The antibody covers a mostly helical surface of the TfoX C-terminal domain-containing protein, where a neighbouring leucine and histidine sit among charged and polar side chains, with short loops alongside. The structures described here are computed, and every change in binding is a prediction rather than a measurement.

Target: MNSKRKLPTLSKRRKTLLNSPKNSGTEKFLSELSDLPNVGKVLERNLRQAGIETPEQLKRAGAKEAFLRIRLHADPDACLHMLYGIQGAIDGVPDKLLPDDIRQQLKAFYKTL

Starting Fv: VH: QVQLVQSGAEVKKPGASVKVSCKASGYNFTDYNINWMRQAPGQGLEWMGWINAFSGKTTYADKFQGRVTFTLDTSISTAYMELSRLRSDDTAVYYCARYSLDRQVLFEYIEIWGQGTLVTVSS VL: DVVMTQSPLSLPVTLGQPASISCRSSQSLLFFGGIHVLHWYLQKPGQSPQLLIYLASNRASGVPDRFSGSGSGTDFTLKISRVEAEDVGVYYCMQGLHFPRTFGQGTKLEIK

Structure prediction before any mutation:
């Protein structure tokens, strides 16, 4: 993503999403949910309907709480794959690269629902 | 001025179907679920389910599963509830409602109600 | 289904006096972060329900401060510090944590 150029297809307001000078020597600053791995249109909408609008809010909630909020407010049928996607978004990795112990913990949690 | 305006009262025979409309205004229709409730005369409120206005996915209370259908026409910001195989005990006022979100605690609650639609089922 | 039990079901009150309505749920309404998913509505004669209190203790916009909500887990209370004539109607509690969402039976508040 070229942060210096406006993308013609982006409908979202450019917020103070990326601060180029401040971020040049550090981790990428991600200010939109859609900037996170695994977060496509469906997951972003589900998170927003669940009241989670920013990556910071998502990290603060954690994957389990965020997933339950989605089931309560947006999609009661949300599946385990979505829970993996949320955890990956928080950890900054594709869901297929989540450590096995994390996947096992999330699967055990999911089975209690 | 968020509003939900429902269709007018209906009188039906047992075995028929009824379809109640709920027209939304003052907000982006696809951003919120539409909930449906009913209230029999002199009785309490009963949640029937919701439809997600973005995805079109429905959630029905088990009691109504198989008899109720929620649909949308997003081009006119309208939700519909259809109840089939009507019985006399389906006589009730039917409400649509939309939630609001408390952004501090990140949780929704039903706040905005339509005016209600009386459906009378009698032989 | 989560059963919501209100008491009393009929509540005659003298104008200017306090009123208190109890709501008990058959399951906990506690969610992450100390959130209690219990709401209170007033249905005035001939009207749609209107929200009074959401998430146990938060007053909805435009609701006078004589209304307050409290409680936790399974036991919740709505209080009116000084009842006014416009408070007449049926009060419902509703839980929003479990499917299906369920309401209490209602408490009819009347001026005696």
């Amino acid at each position: 993503m070229n942060s210096k150029r406006k993308l013609p297809t982006l409908s979202k307001r450019r917020k103070t999403l990326l601060n180029s000078p401040k971020n040049s020597g550090t981790e990428k600053f991600l200010s939109e949910l859609s900037d996170l791995p695994n977060v496509g249109k469906v997951l972003e909408r589900n998170l927003r309907q669940a009241g989670i609008e920013t990556p910071e809010q998502l990290k603060r909630a954690g994957a389990k709480e965020a997933f339950l909020r989605i089931r309560l407010h947006a999609d009661p049928d949300a599946c385990l794959h979505m829970l993996y996607g949320i955890q990956g978004a928080i950890d900054g990795v594709p869901d297929k690269l989540l450590p096995d112990d994390i996947r096992q913990q999330l699967k055990a949690f999911y089975k209690t629902l | 001025q968020v509003q939900l305006v429902q269709s007018g009262a209906e009188v039906k025979k047992p075995g028929a179907s009824v379809k109640v409309s709920c027209k939304a205004s003052g907000y982006n229709f696809t951003d919120y679920n539409i909930n449906w409730m009913r209230q029999a005369p002199g009785q309490g409120l009963e949640w029937m389910g919701w439809i997600n206005a973005f995805s079109g996915k429905t959630t029905y209370a088990d009691k109504f599963q198989g008899r109720v259908t929620f649909t949308l026409d997003t081009s006119i910001s309208t939700a519909y509830m259809e109840l089939s195989r009507l019985r006399s005990d389906d006589t009730a006022v039917y409400y649509c409602a939309r939630y609001s979100l408390d952004r501090q605690v990140l949780f929704e609650y039903i706040e905005i109600w339509g005016q209600g639609t009386l459906v009378t089922v009698s032989s | 289904d989560v059963v919501m039990t209100q008491s009393p079901l009929s509540l005659p009150v003298t104008l200017g006096q306090p009123a208190s309505i109890s709501c008990r749920s058959s399951q906990s309404l506690l969610f992450f972060g100390g959130i209690h998913v219990l709401h209170w509505y007033l249905q005035k004669p001939g009207q749609s329900p209107q929200l009074l209190i959401y998430l146990a203790s938060n007053r909805a916009s435009g609701v006078p401060d004589r209304f307050s909500g409290s409680g936790s887990g399974t036991d919740f209370t709505l209080k009116i510090s000084r009842v006014e004539a416009e408070d007449v109607g049926v009060y419902y509690c509703m839980q929003g944590l479990h499917f299906p969402r369920t309401f209490g039976q209602g408490t009819k508040l009347e001026i005696k």

Antibody residues carry the prefix H: (heavy) or L: (light), and target residues have none. Numbering is sequential along each chain, not by an antibody scheme.

## Mutant 1: Two aromatic positions

H:Trp50→Ser/L:Phe31→Trp changes a CDR-H2 ring lying against Leu72, His73 and Pro76, and a CDR-L1 ring covering Glu65, Leu68, Arg69 and Leu72. Predicted binding is far weaker than for the starting design. No reliable pose emerges. Losing the broad indole is a plausible cause, but the larger light-chain ring may also fit poorly.

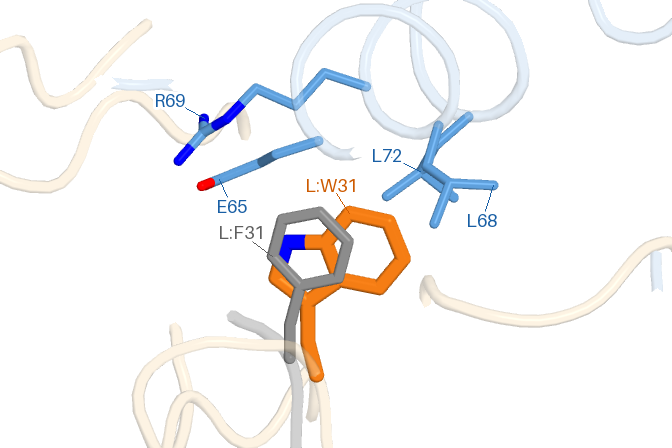
L:Phe31→Trp beside Glu65, Leu68, Arg69 and Leu72, with the old side chain gray, the new one orange and target residues blue. Dashes in these pictures mark polar contacts in a single prediction; some don't hold up in repeat predictions, and the text doesn't count them.

## Mutant 2: A pair of asparagines

In H:Glu108→Asn/L:Gly33→Asn, the original CDR-H3 glutamate touches and hydrogen-bonds to His73, while the CDR-L1 glycine makes no lasting contact. Predicted binding is improved, and this becomes the running best. H:Asn108 stays against His73 and bonds to the Gln49 backbone, and L:Asn33 meets Glu65 with a hydrogen bond. Elsewhere, H:Lys57 gains a salt bridge to Asp77. Either new amide could account for the gain.

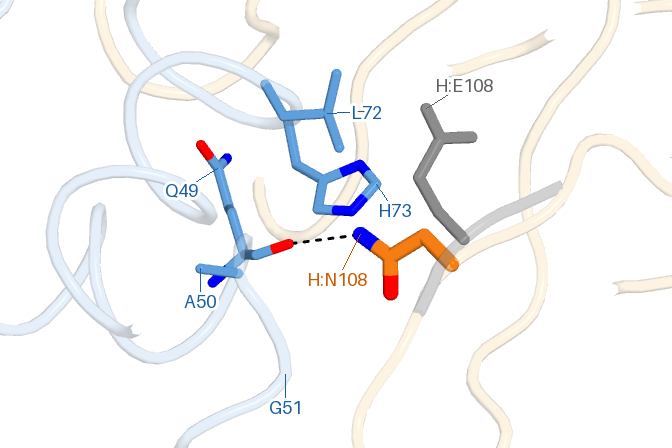
H:Glu108→Asn with Gln49, Leu72 and His73.

## Mutant 3: Changes in CDR-H2 and CDR-H3

H:Thr59→Gln/H:Val105→Tyr/H:Phe107→Asp replaces a threonine touching Pro76, a valine whose backbone bonds to Arg69, and a ring resting on Leu72 and His73. Predicted binding is sharply reduced. The first two positions keep their contacts, while H:Asp107 touches Arg69 and bonds to His73 but leaves Leu72. Lost hydrophobic cover is the likeliest explanation, though it is not tested alone.

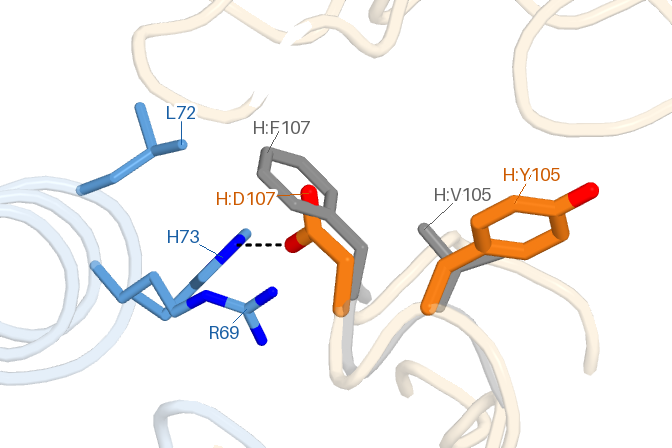
H:Phe107→Asp and H:Val105→Tyr with Arg69, Leu72 and His73.

## Mutant 4: A pair of arginines

H:Asp31→Arg/H:Tyr99→Arg alters the CDR-H1 salt-bridge partner of Arg45 and a CDR-H3 tyrosine bonded to the Gln49 backbone. The result is much weaker predicted binding. H:Arg99 keeps the backbone bond, whereas H:Arg31 pairs with Glu53 instead of Arg45 and comes close to Arg48. Repulsion from this basic helix probably contributes.

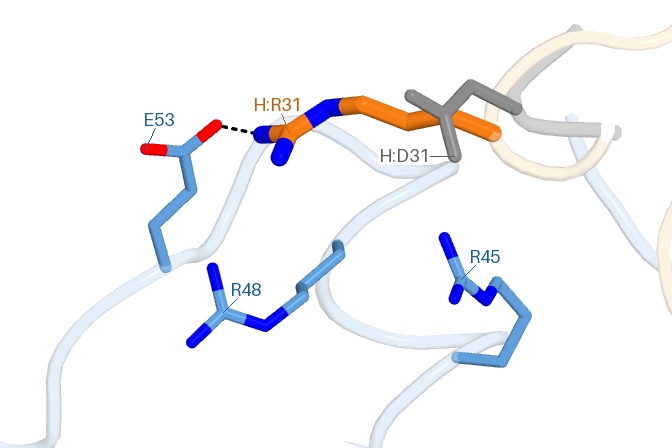
H:Asp31→Arg with Arg45, Arg48 and Glu53.

## Mutant 5: A hydroxyl in CDR-H3

H:Phe107→Tyr adds a hydroxyl to the ring on Leu72 and His73. Predicted binding is weaker. The tyrosine keeps both contacts, and although H:Lys57 loses Asp77, the contacts offer no clear explanation. The hydroxyl may be costly to bury here.

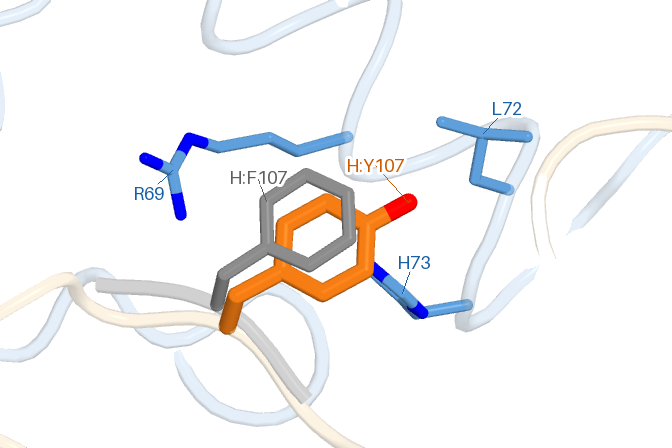
H:Phe107→Tyr beside Arg69, Leu72 and His73.

## Mutant 6: Changes in CDR-H2 and CDR-L3

H:Asn52→Arg/L:Phe99→Tyr involves an asparagine that bridges Gln49 and the Ala74 backbone, and a ring against Leu72 and Pro76. Predicted binding is greatly reduced. Yet H:Arg52 keeps those bonds and adds Asn46, while L:Tyr99 trades its packing against Leu72 for bonds to the Arg71 and Leu72 backbones. The extra hydrogen bonds may not repay the cost of accommodating larger polar groups.

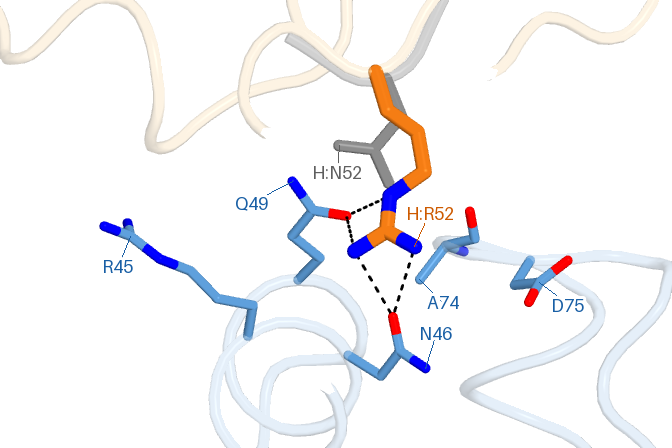
H:Asn52→Arg with Asn46, Gln49 and Ala74.

## Mutant 7: Proline in CDR-H3

H:Leu106→Pro replaces a residue that leans on Gly51 and Gln57 and bonds to Arg69 through its backbone. Predicted binding is essentially unchanged, so the running best keeps leucine. Proline retains the backbone bond but gives up the side-chain contacts, suggesting that the leucine's packing is worth little.

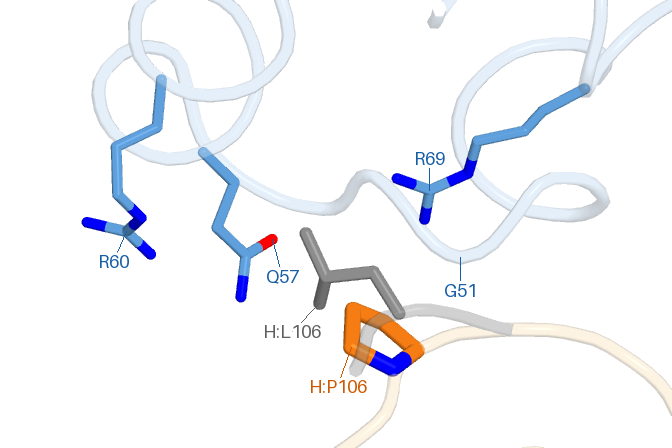
H:Leu106→Pro with Gly51, Gln57, Arg60 and Arg69.

## Mutant 8: Substitutions across three loops

H:Asn33→Leu/H:Val105→Asn/L:Leu97→Phe changes an asparagine bonded to the His73 backbone, the valine whose backbone holds Arg69, and a leucine just grazing Leu72. Together they weaken predicted binding. H:Leu33 swaps the hydrogen bond for packing against Gln49, His73 and Ala74, H:Asn105 keeps its backbone bond, and L:Phe97 settles on Leu72. The added bulk may disturb neighbours, since H:Lys57 and L:Asn33 both lose contacts.

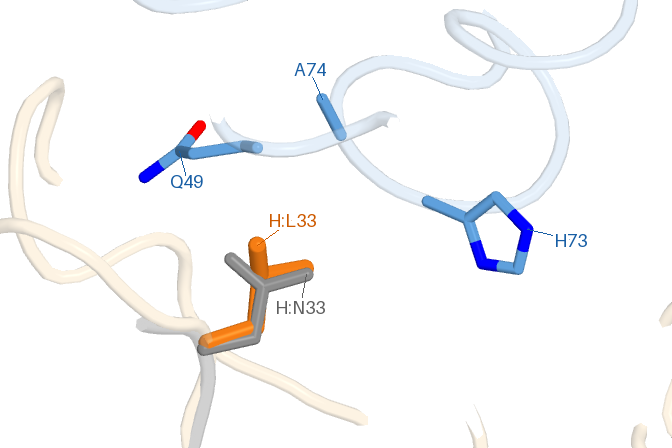
H:Asn33→Leu beside Gln49, His73 and Ala74.

## Mutant 9: Two rings and an arginine

In H:Phe54→Tyr/L:Phe31→Ala/L:Arg101→Gln, the original heavy-chain ring touches Lys41 and Arg45, the light-chain ring covers Glu65, Leu68 and Arg69, and the arginine bonds to the Leu72 backbone. Predicted binding is far weaker. H:Tyr54 still reaches Arg45, but neither new light-chain residue holds a stable contact. Those shortened side chains are the likely cause, although their shares cannot be separated.

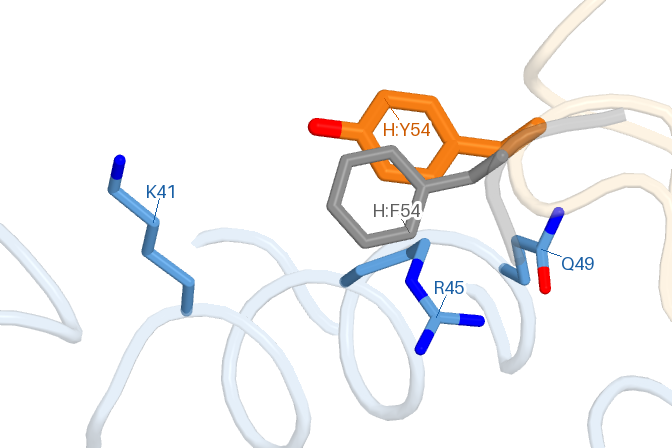
H:Phe54→Tyr with Lys41, Arg45 and Gln49.

## Mutant 10: Glutamine at H:105

H:Val105→Gln changes a residue whose only contact is its backbone bond to Arg69. Predicted binding stays about the same, and the substitution is not kept. Glutamine makes the same bond, so the side chain appears to matter little here.

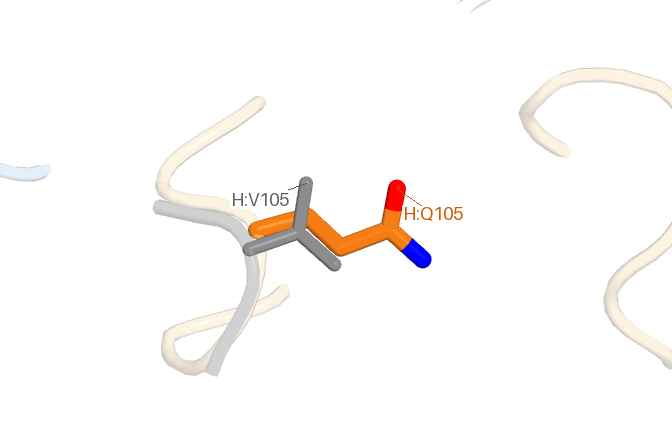
H:Val105→Gln, with no target residue near enough to show.

## Mutant 11: Two tyrosines and a leucine

H:Lys57→Tyr/H:Leu101→Tyr/L:Phe31→Leu replaces the lysine paired with Asp75 and Asp77, a leucine against Gly51, and the ring over Glu65, Leu68 and Arg69. A large reduction in predicted binding follows. The complex cannot be placed with confidence, so there are no new contacts to read. Lost charge pairing, crowding at Gly51 and lost aromatic packing are all possible.

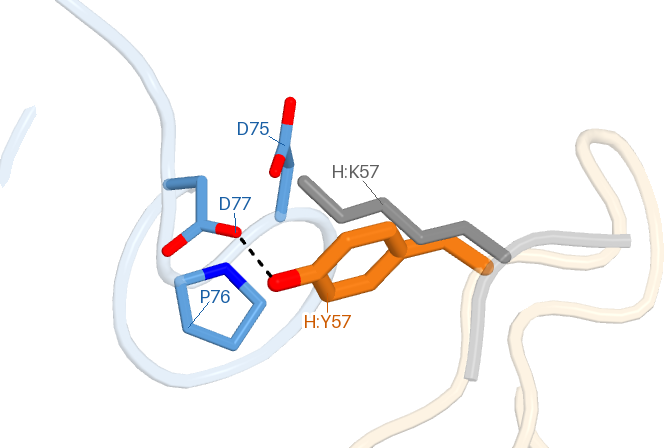
H:Lys57→Tyr beside Asp75, Pro76 and Asp77.

## Mutant 12: Position 99 in both chains

H:Tyr99→Arg/L:Phe99→Tyr revisits the tyrosine bonded to the Gln49 backbone and the ring on Leu72 and Pro76. Predicted binding is much weaker, and the model gives no trustworthy pose. Both substitutions also appear in earlier mutants that fare badly, which casts suspicion on each without isolating either.

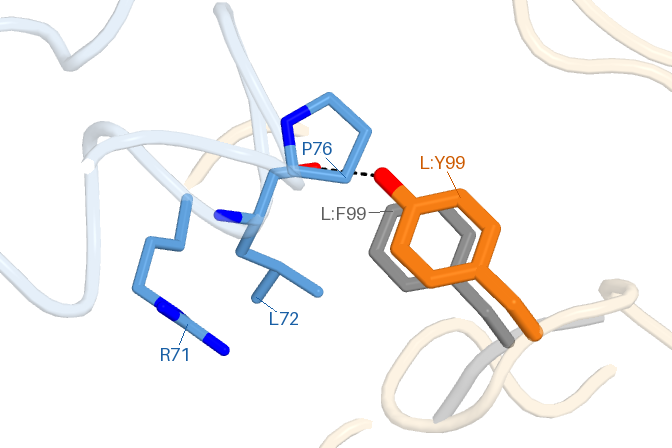
L:Phe99→Tyr with Arg71, Leu72 and Pro76.

## Mutant 13: Glutamine at H:106

H:Leu106→Gln returns to the leucine beside Gly51 and Gln57, whose backbone bonds to Arg69. Predicted binding is stronger, making this the new running best. Glutamine preserves those contacts and adds a hydrogen bond to Gln57. Given the neutral result with proline, this site seems to reward a polar partner more than hydrophobic bulk. H:Lys57 loses Asp77 here too, so that bridge looks dispensable.

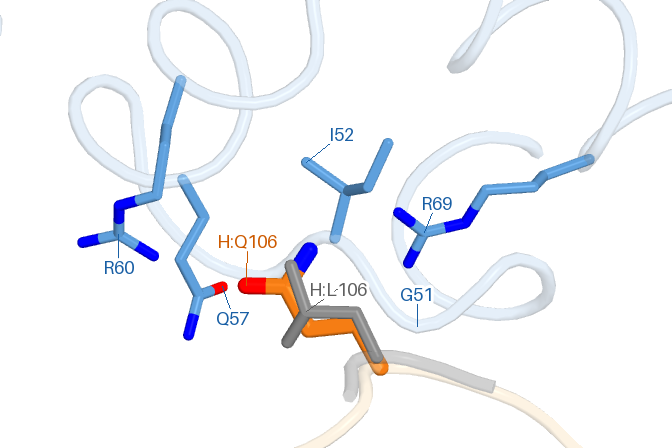
H:Leu106→Gln with Gly51, Gln57, Arg60 and Arg69.

## Mutant 14: Lysine to arginine

H:Lys57→Arg exchanges the CDR-H2 residue now paired with Asp75. There is no appreciable change in predicted binding, and lysine stays. Arginine forms the same salt bridge, so either positive side chain seems to serve.

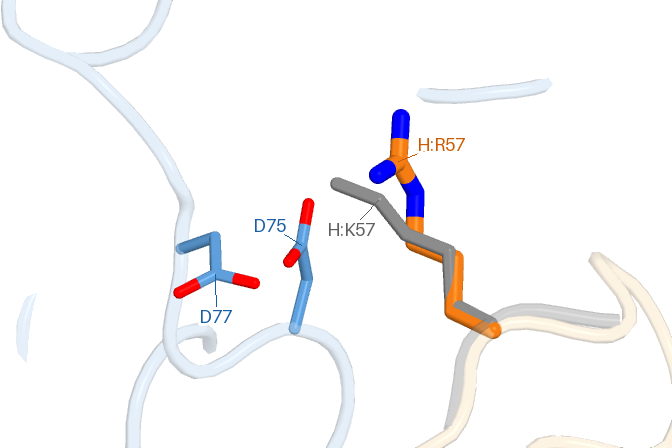
H:Lys57→Arg beside Asp75 and Asp77.

## Mutant 15: Changes in CDR-H1 and CDR-H3

H:Tyr32→Phe/H:Asn33→Pro/H:Tyr99→Phe replaces a tyrosine that only brushes Gln49, the asparagine bonded to the His73 backbone, and the tyrosine bonded to the Gln49 backbone. Predicted binding is improved, and all three are kept. H:Phe32 and H:Pro33 make only glancing contact, while H:Phe99 lies against His73. The H:Thr30 backbone now bonds to Gln49, and H:Trp50 reaches Ala74. Shedding polar groups may let the loops seat better, and proline may stiffen CDR-H1, but no single substitution can be credited.

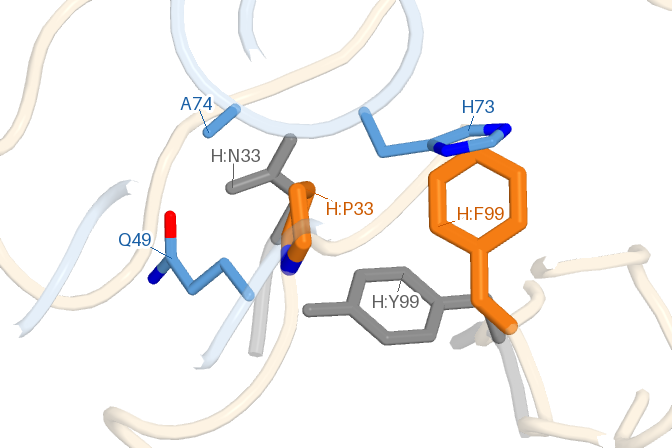
H:Asn33→Pro and H:Tyr99→Phe with Gln49, His73 and Ala74.

## The resulting design

Mutant 15 is the overall best, with far stronger predicted binding than the start and a confidently modelled interface. It carries H:Tyr32→Phe/H:Asn33→Pro/H:Tyr99→Phe/H:Leu106→Gln/H:Glu108→Asn/L:Gly33→Asn.

Final Fv: VH: QVQLVQSGAEVKKPGASVKVSCKASGYNFTDFPINWMRQAPGQGLEWMGWINAFSGKTTYADKFQGRVTFTLDTSISTAYMELSRLRSDDTAVYYCARFSLDRQVQFNYIEIWGQGTLVTVSS VL: DVVMTQSPLSLPVTLGQPASISCRSSQSLLFFNGIHVLHWYLQKPGQSPQLLIYLASNRASGVPDRFSGSGSGTDFTLKISRVEAEDVGVYYCMQGLHFPRTFGQGTKLEIK

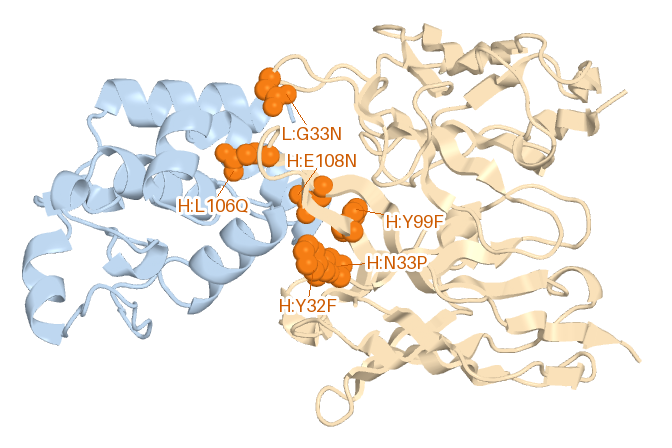
The final complex, with the target pale blue, the antibody pale orange and side chains that differ from the start as orange spheres.

## What this target wants

The predictions favor aromatic cover around Leu72, His73 and Pro76, supplied by H:Trp50, H:Phe99, H:Phe107 and L:Phe99, with L:Phe31 and L:Phe32 continuing along the helix to Leu68. At H:107, phenylalanine is preferred even to tyrosine.

Around this core they favor matched charges: H:Asp31 for Arg45, H:Arg103 for Glu53, and lysine or arginine at H:57 for Asp75. Neutral amides suit the polar sites, with H:Asn52 and H:Asn108 at Gln49 and L:Asn33 at Glu65. The clearest case is H:Gln106, which in the final model rests on Gln57 and bonds to Arg60. H:105 acts through its backbone and accepts valine or glutamine.

The predictions disfavor mutants that shrink the core rings, make them more polar, or put arginine at H:31, H:52 or H:99, although most of that evidence comes from combined substitutions. An extra hydrogen bond does not by itself ensure stronger predicted binding, and seems most useful when the existing packing is preserved.